# Side-chain swaps in a minibinder against RidA

The starting design was a 63-residue minibinder, modelled with one β-strand lying against a loop of its target, the enamine deaminase RidA from Actinomycetes.

Target sequence: MGVELVRGVKLSDVAEYAYASAVRGVVFTAGACPLDEEGRTVAVGDYVGQARQVMANLEVALRAAGSSLDGVAKTTVYVRSSEQADLVAVWKVVRAAFGGHDAPSTLLGVAALGYDDQLVEVEAVAVRH

Starting binder: SLIIIETKNGKWEIEPDYFGDWRVVFHDKDKPYVTAIYIGIPTEEAAKQVAKEKDAKIEAANQ

Predicted starting complex, target first:
């Protein structure tokens, strides 16, 4: 019983990690970052724009692992800010992307994220369909 | 209002996004899953153009 690593998606290939893994039907994603296909941070200075890109990238990783947004069991949402208003703006985007699927979530303000100009990161635990 | 464009590289789905704009979803013919999603596209016609441009880039990369 091994861990499967997800490759071969049209997300940035500069990452030194897989965008998702699966074991026994459970999927773990890397934190989705607001990067375009070339590995550049999009929507610099724009919390909402970055959250939108993060959720699109997360969805690609989930689907490549045999899941979808509807299969998500838990999310953790990281926002580079000490201002609750920024966290709320990001949360509204994340919540909208999930539609009728309101899985448990943790929302955190953090001092820094790993890519240049990065404001938002979302990771998920999901089940395969 | 799902629009499907099929090419020799796969299937391009064009659909409204929850944010009032459009998205393009790509299903690679060689993979059992979605491999790309492009967002923030203002109109249906622009979304069709994005699909055509991305498909052409796949063709160029395969040559």
């Amino acid at each position: 019983m091994g861990v499967e690593l997800v490759r071969g998606v049209k997300l940035s290939d500069v990452a030194e990690y897989a965008y998702a893994s699966a074991v026994r039907g459970v999927v773990f994603t890397a934190g989705a970052c607001p990067l375009d296909e070339e590995g550049r941070t999009v929507a610099v200075g724009d919390y909402v724009g970055q959250a939108r890109q993060v959720m699109a990238n997360l969805e690609v990783a989930l689907r490549a692992a045999g899941s979808s947004l509807d299969g998500v069991a838990k999310t953790t949402v990281y926002v580079r800010s000490s201002e609750q208003a920024d966290l709320v703006a990001v949360w509204k985007v994340v919540r909208a992307a999930f539609g009728g699927h309101d899985a448990p979530s943790t929302l955190l303000g953090v001092a820094a994220l790993g890519y240049d100009d990065q404001l938002v990161e979302v990771e998920a635990v999901a089940v395969r369909h | 209002s799902l629009i499907i464009i099929e090419t020799k590289n796969g299937k391009w789905e064009i659909e409204p996004d929850y944010f009032g704009d459009w998205r393009v979803v790509f299903h690679d013919k060689d993979k059992p899953y979605v491999t790309a999603i492009y967002i923030g596209i203002p109109t249906e016609e622009a979304a069709k153009q994005v699909a055509k441009e991305k498909d052409a880039k796949i063709e160029a990369a395969n040559q």

The binder's fourth strand ran across the site: T35 made a backbone hydrogen bond with target K10, I37 rested on target E59 and V60, and Y38 met target E37. Nearby binder loops reached the target's helices, with Y18 and F19 against A96, A97, V93 and R52. Binder D17, D21, R23 and K54 supplied salt bridges.

Every structure and every verdict on binding here came from computation, not measurement. A script chose the swaps, and each step was compared with the best design so far, the incumbent. Swap positions always refer to the binder.

## Step 1: Y to G at position 38

Y38 lay against target E37 and hydrogen-bonded to it. With glycine swapped in, the design ended up a far weaker predicted binder, and no reliable pose emerged. Glycine removed both ring and hydroxyl, and may also have loosened the strand.

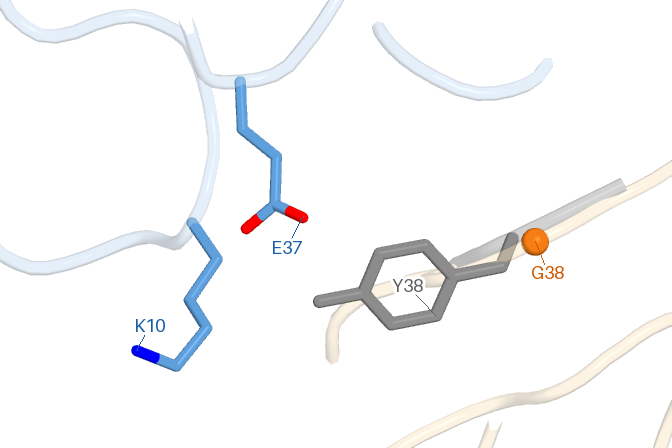
Y to G at position 38, laid onto the earlier pose near target K10 and E37, with the old side chain gray, the new one orange and target residues blue. In every panel, a dashed line is a polar contact in that particular model; the text goes by what most predictions agree on, which may be fewer bonds.

## Step 2: A to G at position 36

A36, in the same strand, rested on target K10. Had glycine been adopted, the target would have been held about equally tightly, by prediction. G36 only grazed target K10 and V60, while binder F26 came against K10, perhaps making up for the lost methyl. The incumbent stayed.

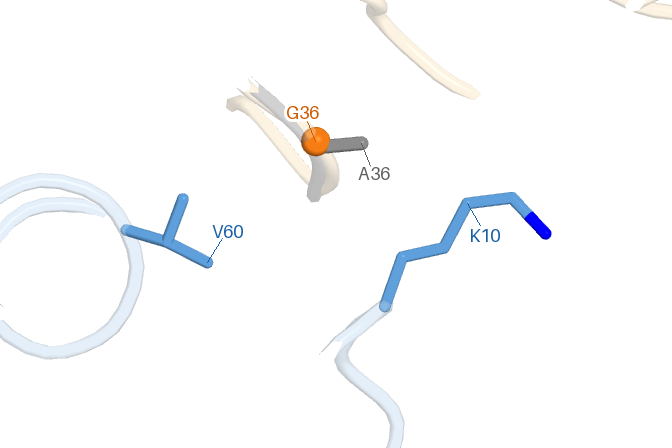
A to G at position 36, with target K10 and V60.

## Step 3: F to Y at position 19

F19 sat in a loop against target R52 and V93. Tyrosine here: a better predicted binder, and the new incumbent.

Y19 kept both partners and added target A96. Binder Y18 traded A96 for target L69 and a hydrogen bond to E59, while binder D17 and D21 lost their salt bridges to R52. The better seating of the rings apparently outweighed those ion pairs, which often contribute little when exposed to water.

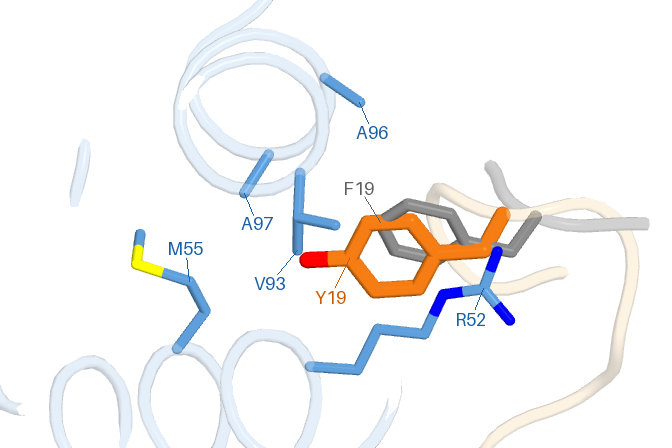
F to Y at position 19, with target R52, M55, V93, A96 and A97.

## Step 4: V to D at position 25

V25, in the third strand, only brushed target R63. Applied to this binder, aspartate was predicted to be detrimental to binding. D25 sat near target E59, where the negative charges probably repelled. The salt bridges to target R52 returned, but the ring contacts gained in step 3 disappeared.

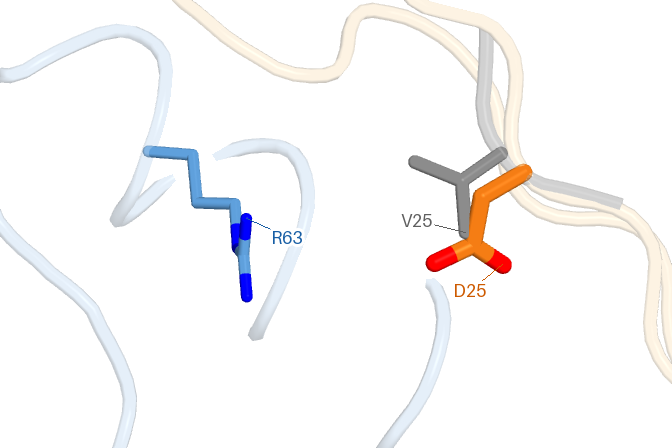
V to D at position 25, with target R63.

## Step 5: V to Y at position 34 and Y to R at position 38

V34 leaned on target R63, and Y38 engaged target E37. Swap in both, and the modelled binder ended up far weaker, with no dependable placement. Arginine could in principle have paired with E37, but the effects of the two swaps could not be separated.

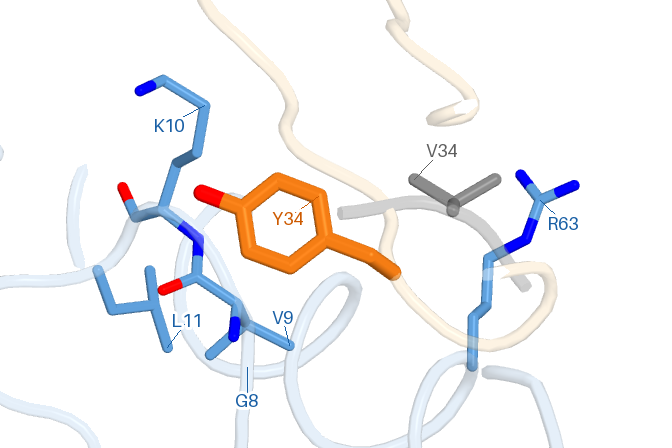
V to Y at position 34, laid onto the earlier pose near target G8, V9, K10, L11 and R63.

## Step 6: R to E at position 23

R23 formed a salt bridge with target E59, though it also sat near the positive target R63. With glutamate adopted, the target was expected to be held far more weakly, and the pose became uncertain. Reversing the charge likely turned attraction to E59 into repulsion, which any pairing with R63 failed to offset.

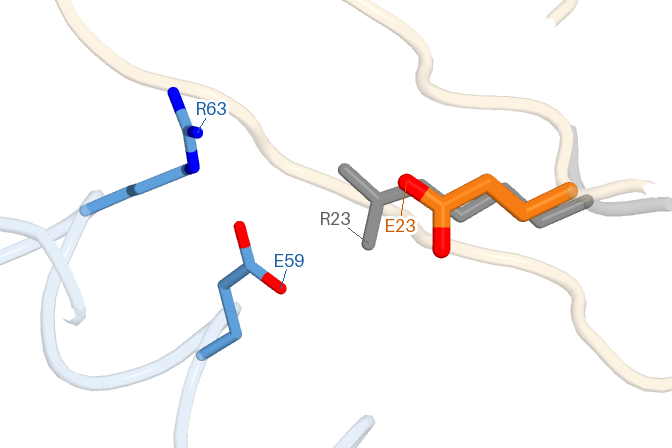
R to E at position 23, with target E59 and R63.

## Step 7: Y to N at position 18

Y18 hydrogen-bonded to target E59 and lay against L69 and A97. Asparagine in its place: a worse binder in the model. N18 and Y19 found hydrogen bonds to the target backbone at A96 and V93, respectively, but these apparently could not replace a ring spanning nonpolar surface and reaching E59.

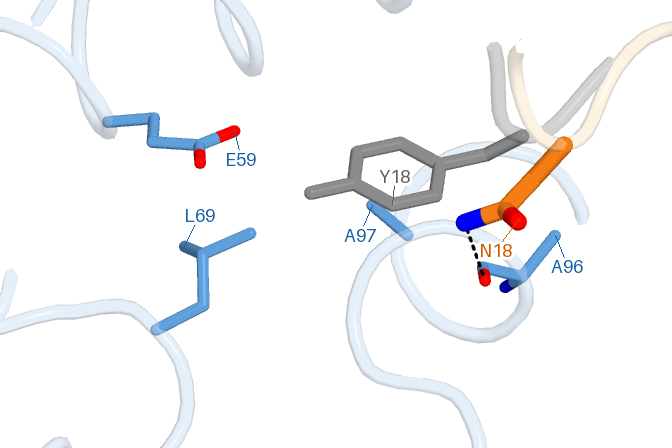
Y to N at position 18, with target E59, L69, A96 and A97.

## Step 8: Y to I at position 38

Y38 still held target E37 through its ring and hydroxyl. Isoleucine was predicted to be detrimental to binding. I38 made no lasting contact with the target. The loss was smaller than with glycine, perhaps because isoleucine suits a strand, but it had no way to hydrogen-bond to E37.

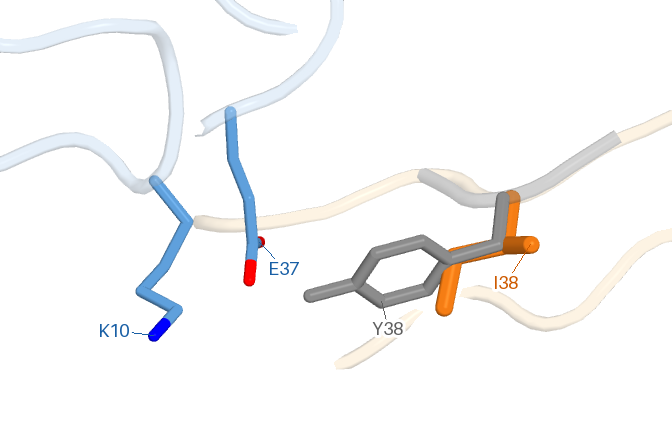
Y to I at position 38, with target K10 and E37.

## Step 9: F to N at position 26

F26, in the third strand, had no consistent target contact. With asparagine swapped in, the design ended up a stronger predicted binder and became the incumbent.

N26 hydrogen-bonded to target K10, binder D28 gained a salt bridge to that lysine, and binder T35 added a hydrogen bond to it. Replacing a greasy ring with a small amide probably gave the lysine's charged tip a welcoming polar site.

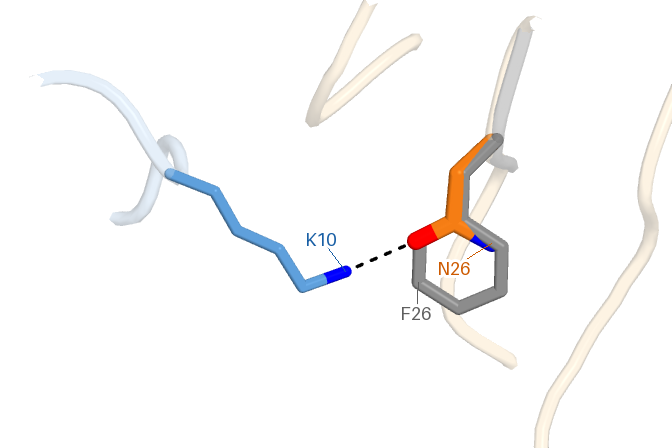
F to N at position 26, with target K10.

## Step 10: I to F at position 41

I41 sat in a loop without a steady target partner. Had phenylalanine been adopted, the modelled grip would have been about the same. F41 found no partner either. Binder I37 gained contact with target A56, and T35 lost its added hydrogen bond to target K10. The swap was not kept.

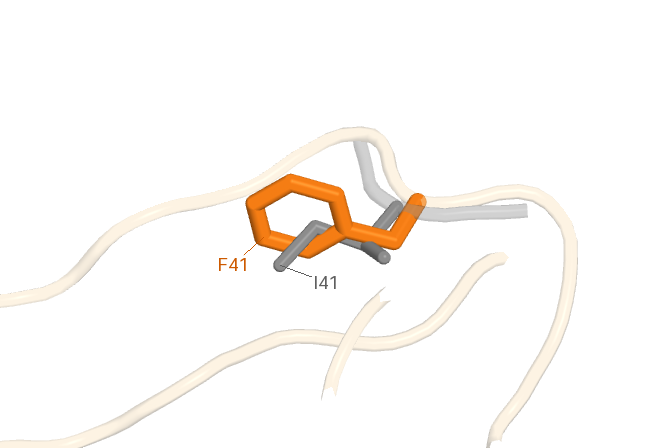
I to F at position 41, with no target residue close enough to draw.

## Step 11: H to S at position 27 and E to L at position 44

H27 grazed target R63, while E44, in the binder's helix, had no regular target contact. The pair together: a better predicted binder, and both were carried forward.

Neither new residue engaged the target steadily, although binder T35 now rested on target V9. The contacts did not really explain the gain, and neither swap could be credited alone.

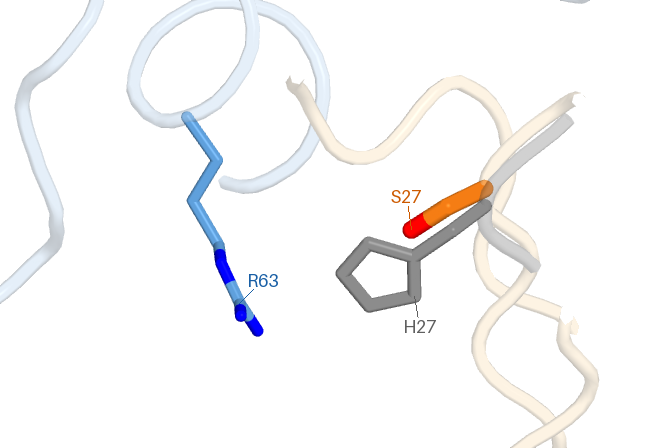
H to S at position 27, with target R63.

## Step 12: Y to K at position 19

Y19 covered target R52, V93 and A96. Applied to this binder, lysine was predicted to be strongly detrimental. K19 kept only R52, and binder Y18 lost target E59 and L69. The salt bridges from D17 and D21 reappeared without rescuing it. Losing the ring and placing a positive charge beside R52 probably both hurt.

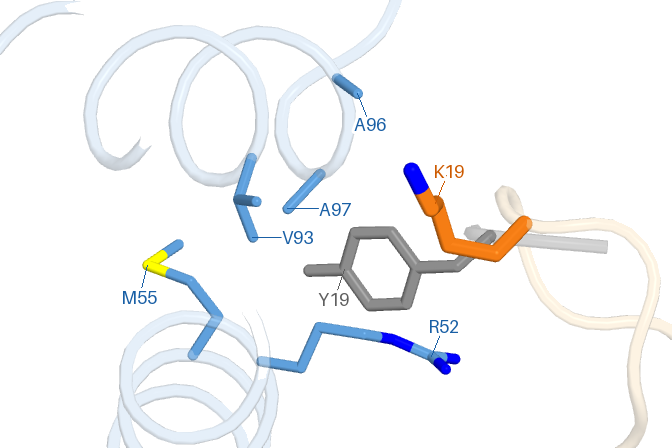
Y to K at position 19, with target R52, M55, V93, A96 and A97.

## Step 13: Y to I at position 38

This swap was now tried on the updated incumbent, where Y38 still met target E37. With isoleucine in, the design ended up a weaker predicted binder. I38 again lacked a steady partner, suggesting that gains elsewhere had not made the tyrosine dispensable.

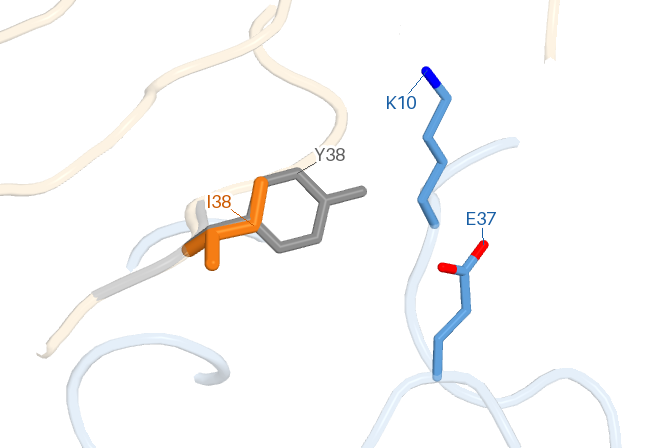
Y to I at position 38, with target K10 and E37.

## Step 14: Y to T at position 18 and Y to N at position 19

Y18 touched target E59, L69 and A97, and Y19 touched R52, V93 and A96. With both swaps adopted, the target was expected to be held more weakly. T18 merely skimmed A96, and N19 skimmed R52. Binder I37 and I39 picked up target A56 and Q53, respectively, apparently too little to make up for the missing rings.

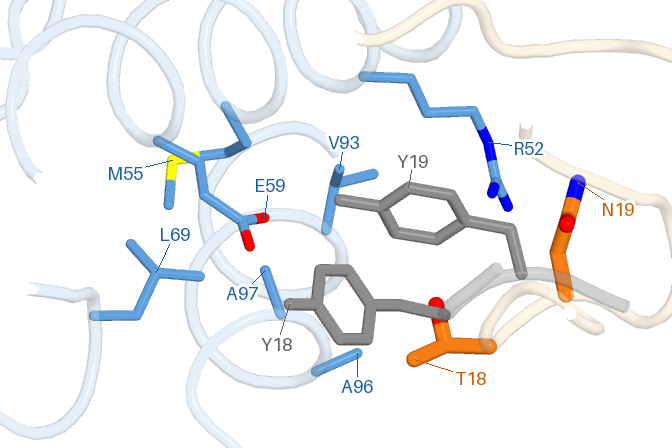
Y to T at position 18 and Y to N at position 19, with target R52, M55, E59, L69, V93, A96 and A97.

## Step 15: R to G at position 23

R23 was paired with target E59, close to R63. Glycine here: a worse binder by prediction. The salt bridge vanished, although binder I58 came against target K10. The penalty was milder than with glutamate, consistent with removing an attraction without adding a repulsion.

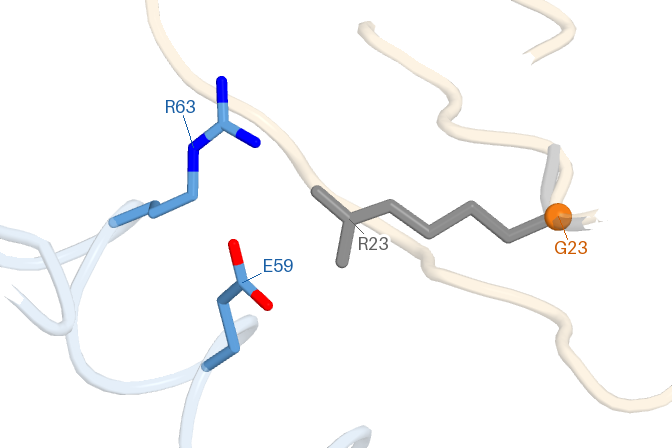
R to G at position 23, with target E59 and R63.

## Step 16: R to N at position 23 and Y to F at position 38

R23 and Y38 engaged target E59 and E37, respectively. Together, the swaps were predicted to be severely detrimental, leaving no trustworthy pose. They removed the charge facing one glutamate and the hydroxyl facing the other, so the hydroxyl's own worth remained unknown.

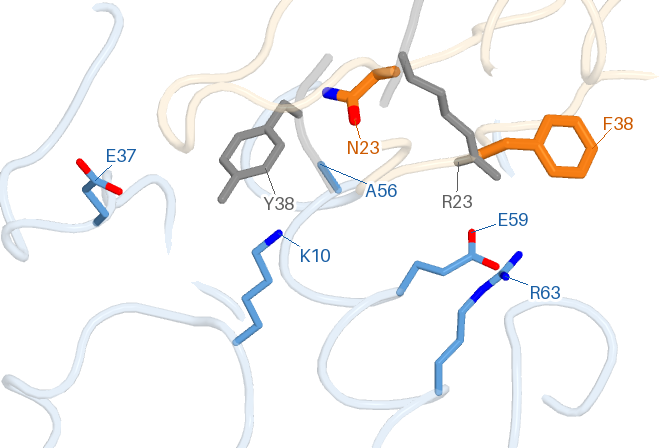
R to N at position 23 and Y to F at position 38, with target K10, E37, A56, E59 and R63.

## Step 17: R to Y at position 23 and A to E at position 36

R23 bridged to target E59, and A36 lay against target K10. Swap in both, and the predicted binder ended up far weaker, without a settled pose. The lost charge probably contributed. Glutamate may also have crowded position 36, but it was never tried alone.

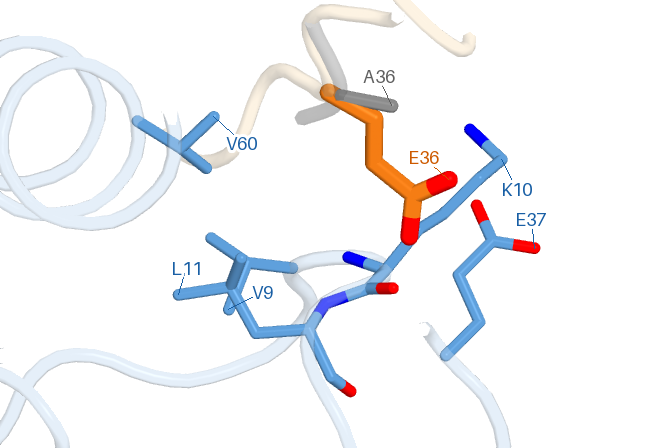
A to E at position 36, laid onto the earlier pose near target V9, K10, L11, E37 and V60.

## Step 18: Y to L at position 18 and N to K at position 26

Y18 reached target E59, L69 and A97, and N26 hydrogen-bonded to target K10. Had both swaps been adopted, the target would have been held far more weakly in the model.

L18 kept only A97, and binder Y19 slipped off target V93 and A96. K26 found no steady partner, and binder D28 lost K10, plausibly because the lysines repelled. Binder Y33 gained target G66, but two regions had suffered at once, so the blame could not be divided.

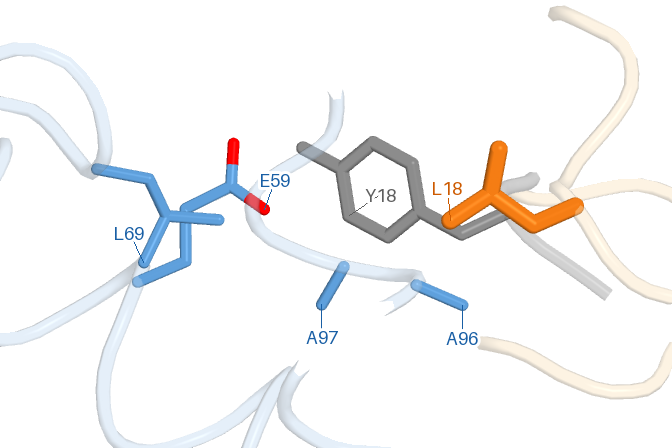
Y to L at position 18, with target E59, L69, A96 and A97.

## The resulting design

The overall best came from step 11 and carried F to Y at position 19, F to N at position 26, H to S at position 27 and E to L at position 44. It was predicted to bind far better than the start, with a confidently modelled interface.

Final binder: SLIIIETKNGKWEIEPDYYGDWRVVNSDKDKPYVTAIYIGIPTLEAAKQVAKEKDAKIEAANQ

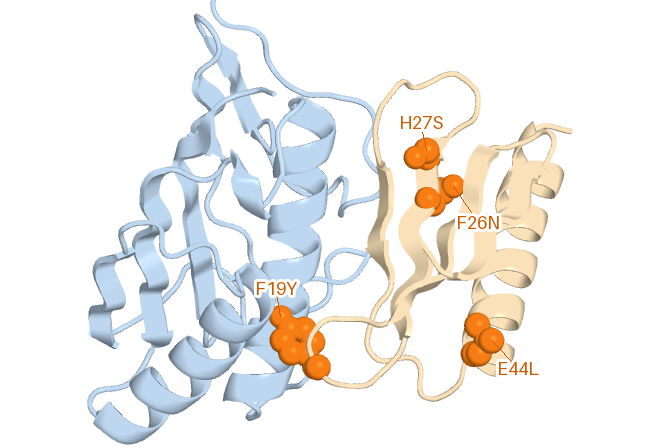
The whole final complex, with the target pale blue, the binder pale orange and side chains that differ from the start as orange spheres.

## What this target wants from a binder

The predictions favored tyrosines at binder positions 18 and 19, covering target R52, L69, V93, A96 and A97 and reaching E59. They also favored arginine at 23 for target E59, tyrosine at 38 for target E37, and a polar site for target K10 built from binder N26, D28 and T35. The strand's backbone bond to K10 and the packing of binder I37 and I39 persisted from start to finish, though neither was probed directly. Alanine or glycine served at 36, and position 41 tolerated a ring.

The predictions argued against acids at binder positions 23 and 25 near target E59, lysine at 19 beside target R52, and giving up the rings at 18, 19 or 38. Salt bridges to R52 appeared a poor trade for well-seated tyrosines.